# Substitutions in a minibinder against a DUF6922 protein

The target is a DUF6922 domain-containing protein from the bacterial candidate phyla. Its binding site is a mostly helical surface of aromatic residues and leucines, bordered by charged and polar side chains.

Target sequence: MSSLKPFLRTKKIPARLQPVLWTADIRHLDLERDKTYILHQVLSSGRLEDWLWLFRVYQETEMKKIFVTFPYKNYDPARFHFVKNYLLGLKRKRLDPQNYVKNIPRNIE

Starting binder, 74 residues with three helices: MKLTFEEKLEKAVREFIKDAVKDGKSEEEALNEFRQILQGQVKDDPLAKKDYKKTKKYLKEAYAKSKKSKGGKN

Predicted complex (target, then binder):
Amino acid sequence: MSSLKPFLRTKKIPARLQPVLWTADIRHLDLERDKTYILHQVLSSGRLEDWLWLFRVYQETEMKKIFVTFPYKNYDPARFHFVKNYLLGLKRKRLDPQNYVKNIPRNIE
Amino acid sequence: MKLTFEEKLEKAVREFIKDAVKDGKSEEEALNEFRQILQGQVKDDPLAKKDYKKTKKYLKEAYAKSKKSKGGKN
């Protein structure tokens, strides 16, 4: 099953997202293949307008699955808290902030 | 059937404020936290500042509604 909403499989990534997706050339990104990167970069570094685009392109259930299954260490603490618990509605999911929040000191060492 | 993103965002902010009030945070503390949520974006982006103003309005409205239901004895 595609992670994309119907009729959006071939849509181009808007040019305004290039600064958010700064490690890649958006002309070479694929919405399905690169969905984990795109999801996390937009959630961690995007603006509200970029979040609007993200929620128009991807199925919400797929975004939750990707967010939980494939952590990405690029979030500020407050943004991770908001995105996890309120935007994606994952309050009951136990997720280790060390896998998502950049610059957290490691307890294990 | 599905909420628009604007409705989803408003619901998310309202729940965030509800929890902040439950935890004893002031409106100002909650607003500052939400400013940090938005300011973790592309640096010095005027659009981010504009979005923040819109979100601050939603935050104030949600906080006011939360006060009515906080510890809400009839």

Every structure here is computed, and every verdict on binding is drawn from those models rather than measured. Each variant makes one substitution in the incumbent, the best design so far, and is compared with it.

## Helix 2, helix 3 and the loop between them

Does E27R make the binder–target association less stable? No, predicted stability is about the same. Neither glutamate nor arginine at this helix 2 position has a steady contact with the target. A salt bridge between binder D45 and target R47 disappears at no evident cost, and the starting design remains the incumbent.

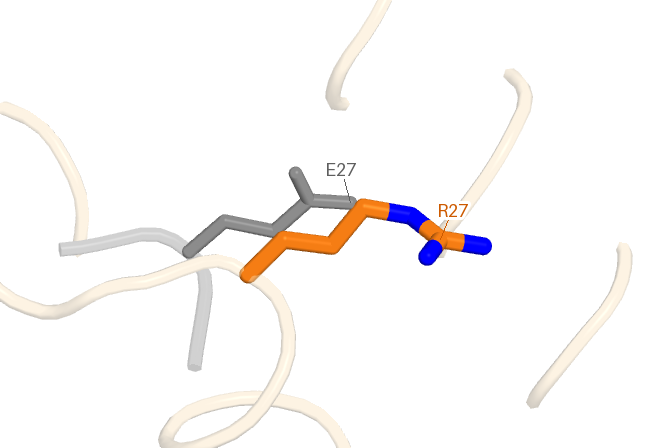
E27R is shown with the old side chain in gray and the new one in orange; target residues, blue in these close-ups, are too distant to appear here. Each close-up shows one of several predicted models, with close polar atoms joined by dashes; a bond that most other predictions lack is treated as absent in the text.

Is binding impaired by Q41W? No, it is predicted to be preserved. In the binder's loop, Q41 only grazes target S45, whereas tryptophan lies against target G46 and R47. The added contact brings no clear advantage, so Q41 stays.

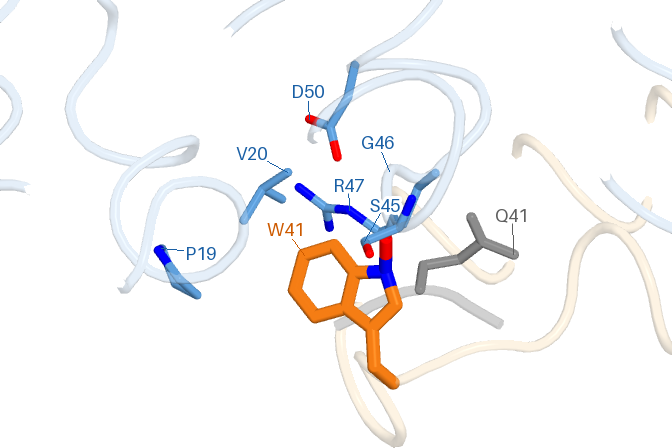
Q41W is shown with the old binder laid onto the new pose, near target P19, V20, S45, G46, R47 and D50.

If L47M were adopted, would it be worth keeping? Yes, predicted binding improves with it. Both side chains at this helix 3 position rest against target R47, so the contacts alone do not explain the gain. The more flexible methionine may fit better along the arginine's aliphatic stem. L47M is carried forward.

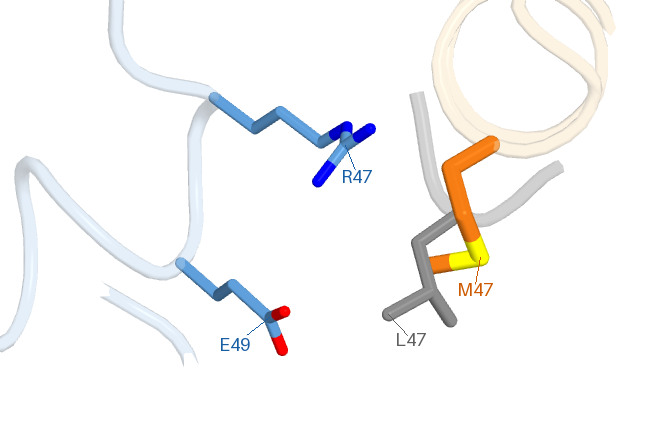
L47M is shown beside target R47 and E49.

## Helix 1 and the surface around target Y86

Can I order A12L without worrying about losing binding? No, binding is expected to drop. Binder A12, in helix 1, sits against target F82 and Y86. Leucine keeps Y86 and reaches target L87 but loses F82. Elsewhere, binder L38 loses its backbone hydrogen bond to target R79, binder M47 leaves target R47, and binder D51 comes near the like charge of target E49. These distant changes suggest that the extra bulk shifts the binder. A12 stays.

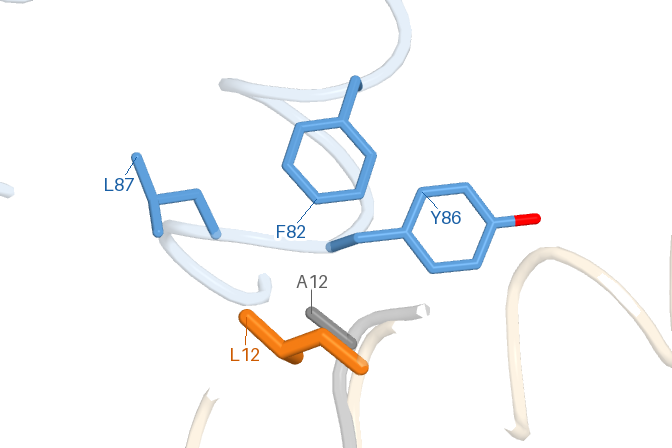
A12L is shown with target F82, Y86 and L87.

Does F16L turn this into a better or a worse binder? Neither; in the model it stays comparable. Leucine contacts target F82 and Y86 just as phenylalanine does, so this helix 1 position does not appear to need an aromatic ring. The incumbent keeps F16.

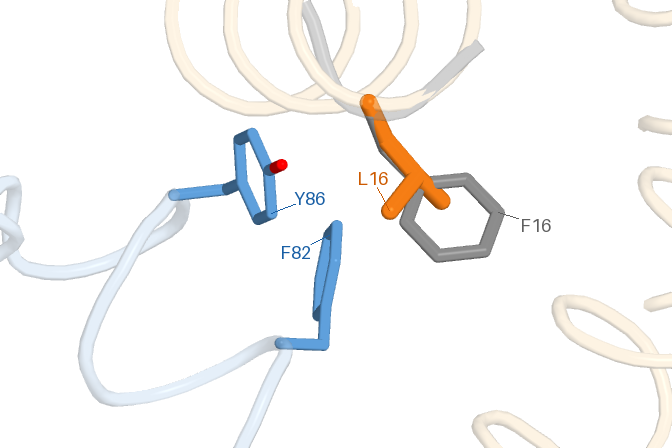
F16L is shown next to target F82 and Y86.

Is binding preserved, improved or reduced following E15I? It is predicted to be greatly reduced. Both residues lie against target Y86 from helix 1, but with isoleucine, binder A12 loses target F82 and binder L38 loses its backbone hydrogen bond to target R79. A stiff, branched side chain may sit less comfortably here than flexible, charged glutamate. E15 stays.

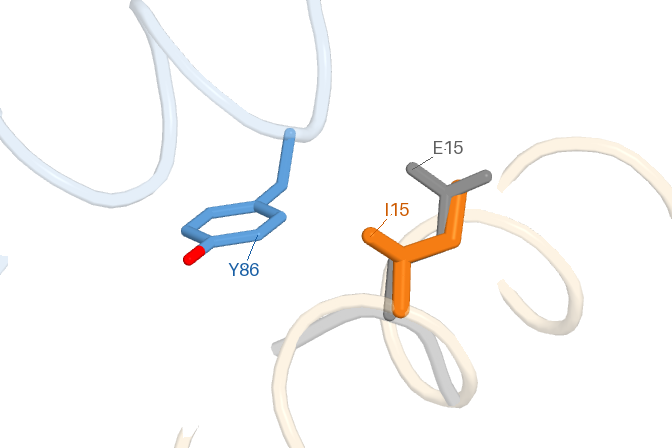
E15I is shown beside target Y86.

Does D19K make the association less stable? Yes, the modelled association becomes less stable. Binder D19, further along helix 1, rests on target Y86, hydrogen bonds to it and forms a salt bridge with target K91. Lysine only brushes Y86, and its positive charge cannot pair with K91. The lost interactions probably account for the decline, and D19 stays.

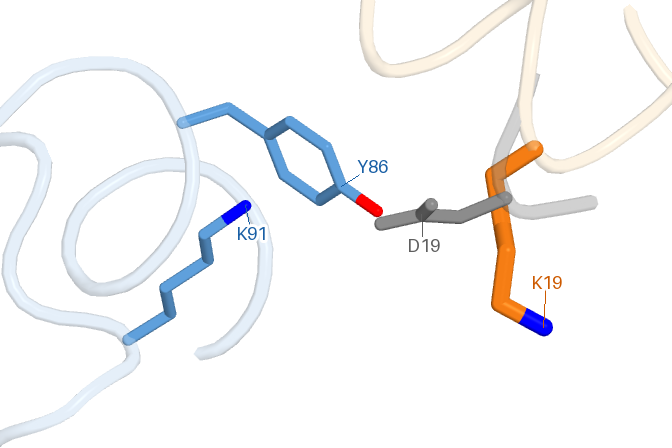
D19K is shown with target Y86 and K91.

Is binding impaired by D19L? Yes, it is predicted to be severely impaired. Leucine still lies against target Y86 but can form neither the hydrogen bond nor the salt bridge. Binder E15 now pairs with target K91, which does not make up the loss. Nonpolar contact seems a poor replacement for the aspartate's polar interactions, and the variant is set aside.

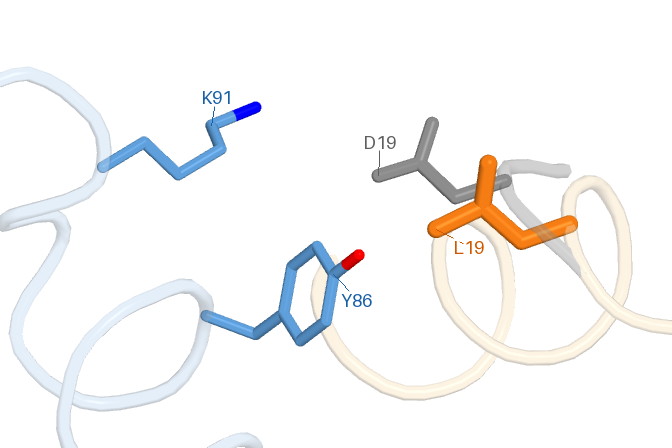
D19L is shown near target Y86 and K91.

## The binder's loops and the length of helix 1

Would Q39R be worth keeping for binding purposes? Not especially; computed binding hardly changes. Glutamine and arginine at this loop position both make only glancing contact with target R79, so little is gained or lost in this pose. Q39 stays.

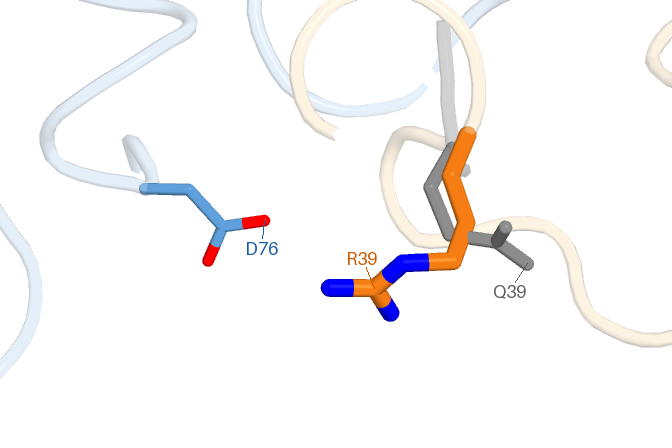
Q39R is shown near target D76.

Can I order V13S without fear of losing binding? Yes, binding is predicted to improve. In the incumbent, V13 of helix 1 only skims target F82, and serine does the same. The new contact lies elsewhere, a hydrogen bond between the backbones of binder Q41 and target S45. The smaller residue may let the binder settle differently, though the link is indirect. V13S joins L47M in the incumbent.

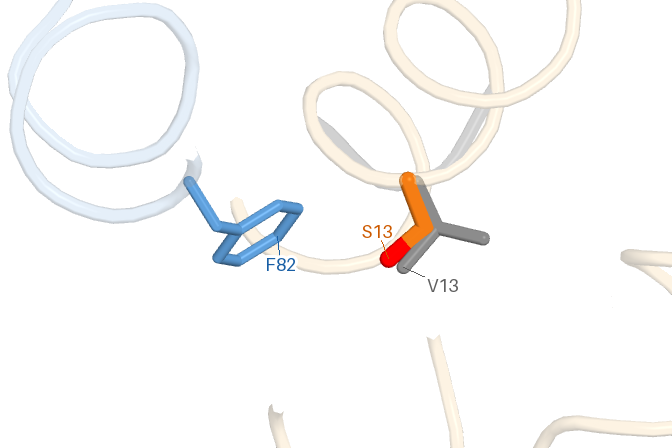
V13S is shown beside target F82.

Does D23E make a better or a worse binder? Neither; predicted binding stays comparable. The substitution lengthens a helix 1 side chain while keeping its charge, and neither version has a lasting contact with the target. D23 stays.

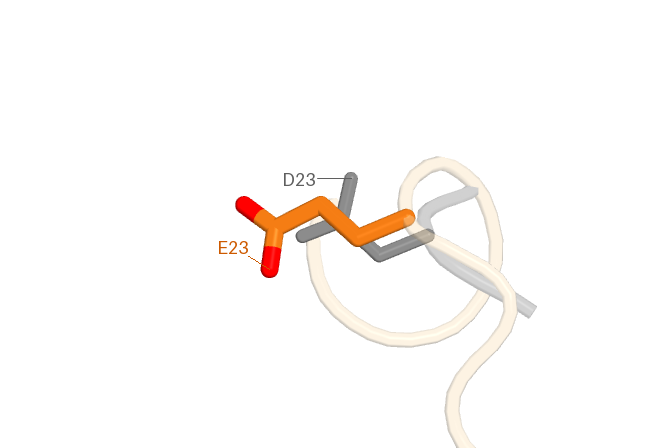
D23E is shown with no target residue near enough to draw.

Is binding preserved, improved or reduced when A12L is made in the V13S/L47M incumbent? It is reduced in the prediction. Leucine again trades target F82 for L87 while keeping Y86. Binder L9 also loses target F82, and binder L38 and Q39 lose their backbone hydrogen bonds to target R79. A decline in both backgrounds supports the idea that space here is tight. A12 stays.

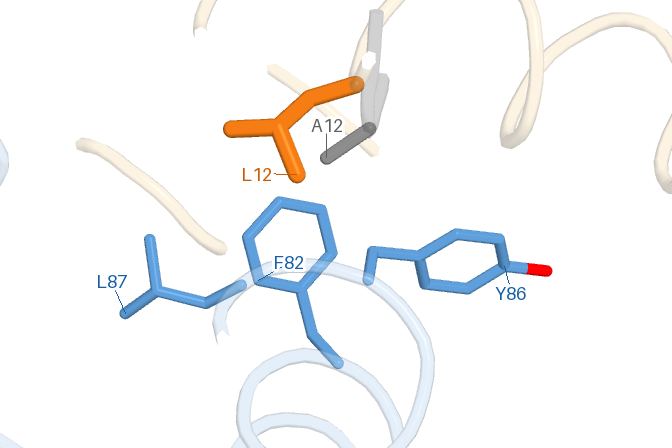
A12L is shown again with target F82, Y86 and L87.

Does K73N make the association less stable? No, computed stability is about the same. The position lies in the binder's C-terminal tail, where neither lysine nor asparagine steadily engages the target. The incumbent is unchanged.

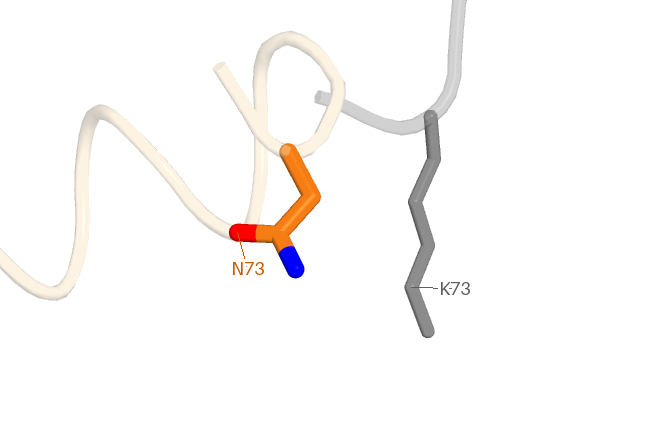
K73N is shown with the old binder laid onto the new pose and no target residue close enough to draw.

Is binding impaired by D19A? Yes, modelled binding is impaired. Alanine scarcely reaches target Y86 and gives up both the hydrogen bond to it and the salt bridge to target K91. Binder L9 also loses target F82. A positive, a large nonpolar and a small side chain have all fared worse here, which points to the missing carboxylate as the shared cause. D19 stays.

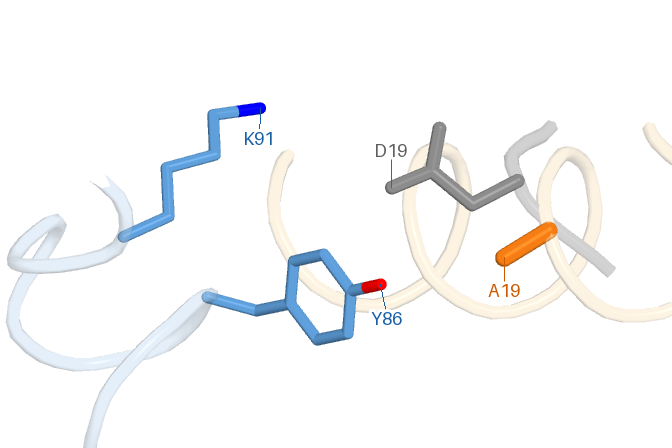
D19A is shown with target Y86 and K91.

If A12R were adopted, would it be worth keeping? No, predicted binding declines with it. Arginine forms a salt bridge with target E60, lies against target Y86 and L87, and hydrogen bonds to the L87 backbone. Binder F5 also gains target L87, and binder Q41 comes to rest on target S45. Yet position 12 loses target F82, as it does with leucine, and binder K8 loses target F55. Alanine's close fit seems to be worth more than the added contacts, and it stays.

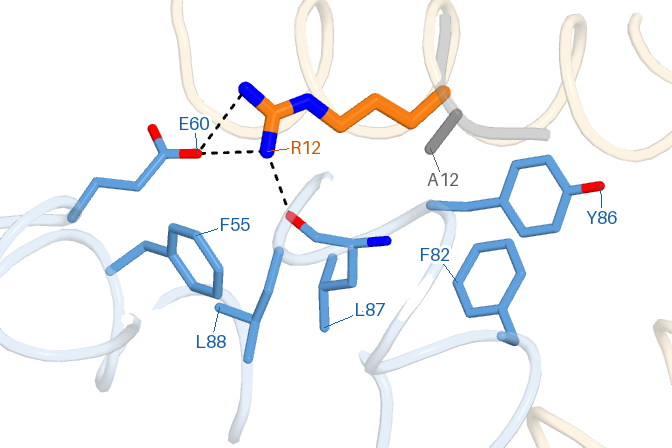
A12R is shown among target F55, E60, F82, Y86, L87 and L88.

## Around target L48, R79 and Y86

Can I order L38D without worrying about losing binding? No, binding is expected to drop sharply. Binder L38, in helix 2, rests on target L48 and makes a backbone hydrogen bond to target R79. Aspartate still meets L48, but the hydrogen bond goes, as does the contact between binder D51 and target L48. Pressing a charged group against a leucine probably costs it water without supplying a polar partner. L38 stays.

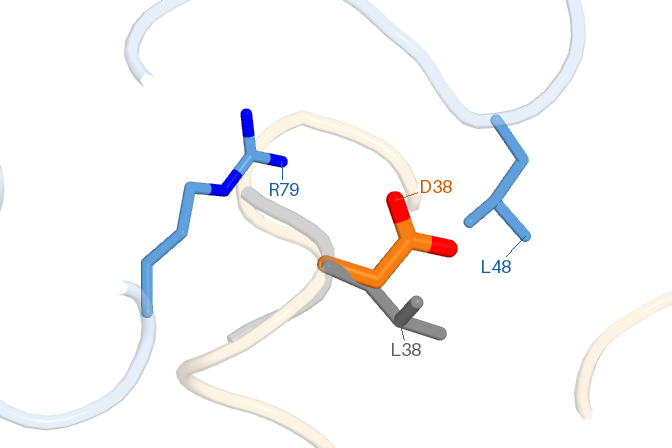
L38D is shown with target L48 and R79.

Does E15Y give a better or a worse binder? A worse one, by prediction. Tyrosine lies against target Y86 as glutamate does, so the contacts leave the decline unexplained. Since isoleucine also fares worse, glutamate's flexibility or its negative charge near target K91 may matter. E15 stays.

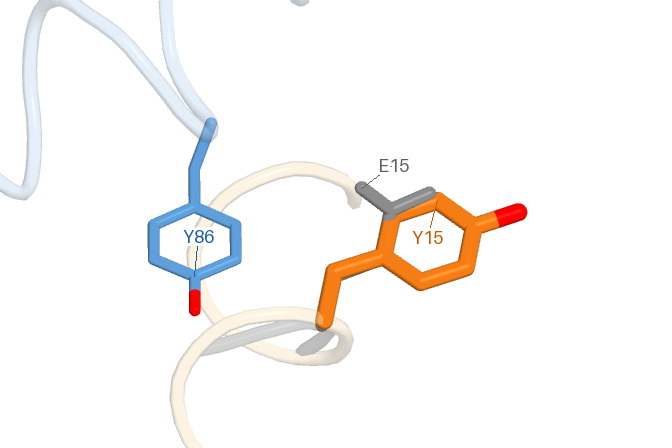
E15Y is shown next to target Y86.

Is binding preserved, improved or reduced following D51Q? It is predicted to be improved. Binder D51, in helix 3, rests against target L48, while glutamine only grazes it. The larger change is in the binder's loop, where Q39 gains hydrogen bonds to target D76, R79 and the backbone of S44. Meanwhile, the backbone hydrogen bonds from binder L38 and Q39 to target R79, and from binder Q41 to target S45, are lost. Removing a negative charge near target L48 and E49 may favor this rearrangement. D51Q is carried forward.

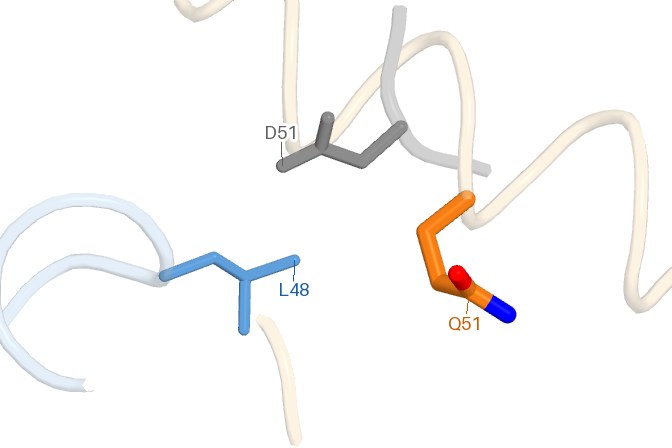
D51Q is shown near target L48, with the old binder laid onto the new pose.

Does I37V make the association less stable? No, modelled stability is about the same. Valine retains this helix 2 position's contacts with target A78 and F82 and its backbone hydrogen bond to target R79. Isoleucine's extra carbon appears dispensable, but with no clear gain the incumbent keeps I37.

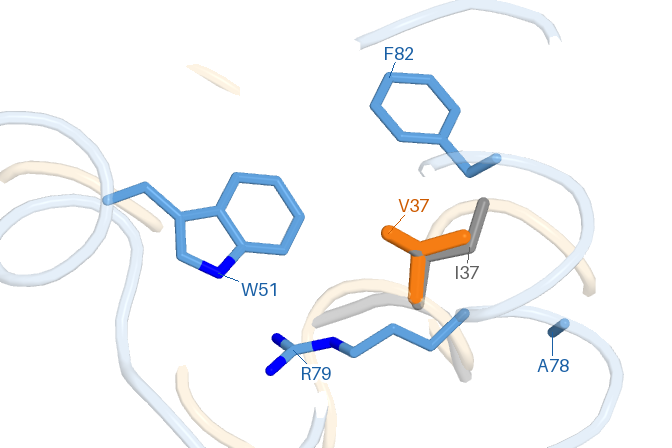
I37V is shown with target W51, A78, R79 and F82.

## The whole interface

The best design overall is V13S/L47M/D51Q. It is predicted to bind far better than the starting design, and its interface is modelled with confidence.

Final sequence: MKLTFEEKLEKASREFIKDAVKDGKSEEEALNEFRQILQGQVKDDPMAKKQYKKTKKYLKEAYAKSKKSKGGKN

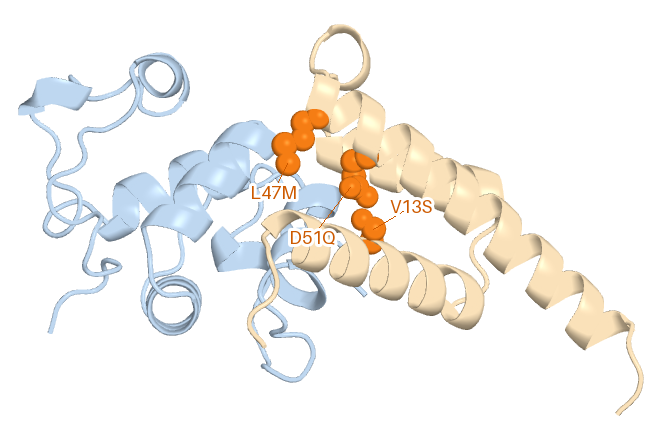
The final complex is shown with the target in pale blue, the binder in pale orange and the side chains of V13S/L47M/D51Q as orange spheres.

The predictions favor a binder that covers the target's aromatic surface with nonpolar side chains. Binder L9, A12, F16, F34 and I37 gather around target F82, while binder F5 lies on target W51, L52 and F55, and binder K8 pairs with target E60. The roles of F5, K8, L9 and F34 rest on modelled contacts alone, since no variant changes them. Among the binder positions tested, 16 accepts leucine and 37 accepts valine, 12 does best as a small alanine, and 38 strongly favors leucine over aspartate.

Beside target Y86 and K91, the predictions favor acidic binder residues: glutamate at 15, and aspartate at 19 with its hydrogen bond and salt bridge. They also favor a small serine at binder position 13, a flexible methionine at 47 and a neutral glutamine at 51. In the final pose, binder M47 lies against target L48 and E49, and the binder's loop glutamines Q39 and Q41 supply hydrogen bonds.

The changes to avoid in the binder, by these predictions, are bulk at 12, loss of the acid at 15 or 19, and a negative charge at 38. The substitutions tried away from the interface, at 23, 27 and 73, make little difference, and extra contacts alone do not ensure better predicted binding.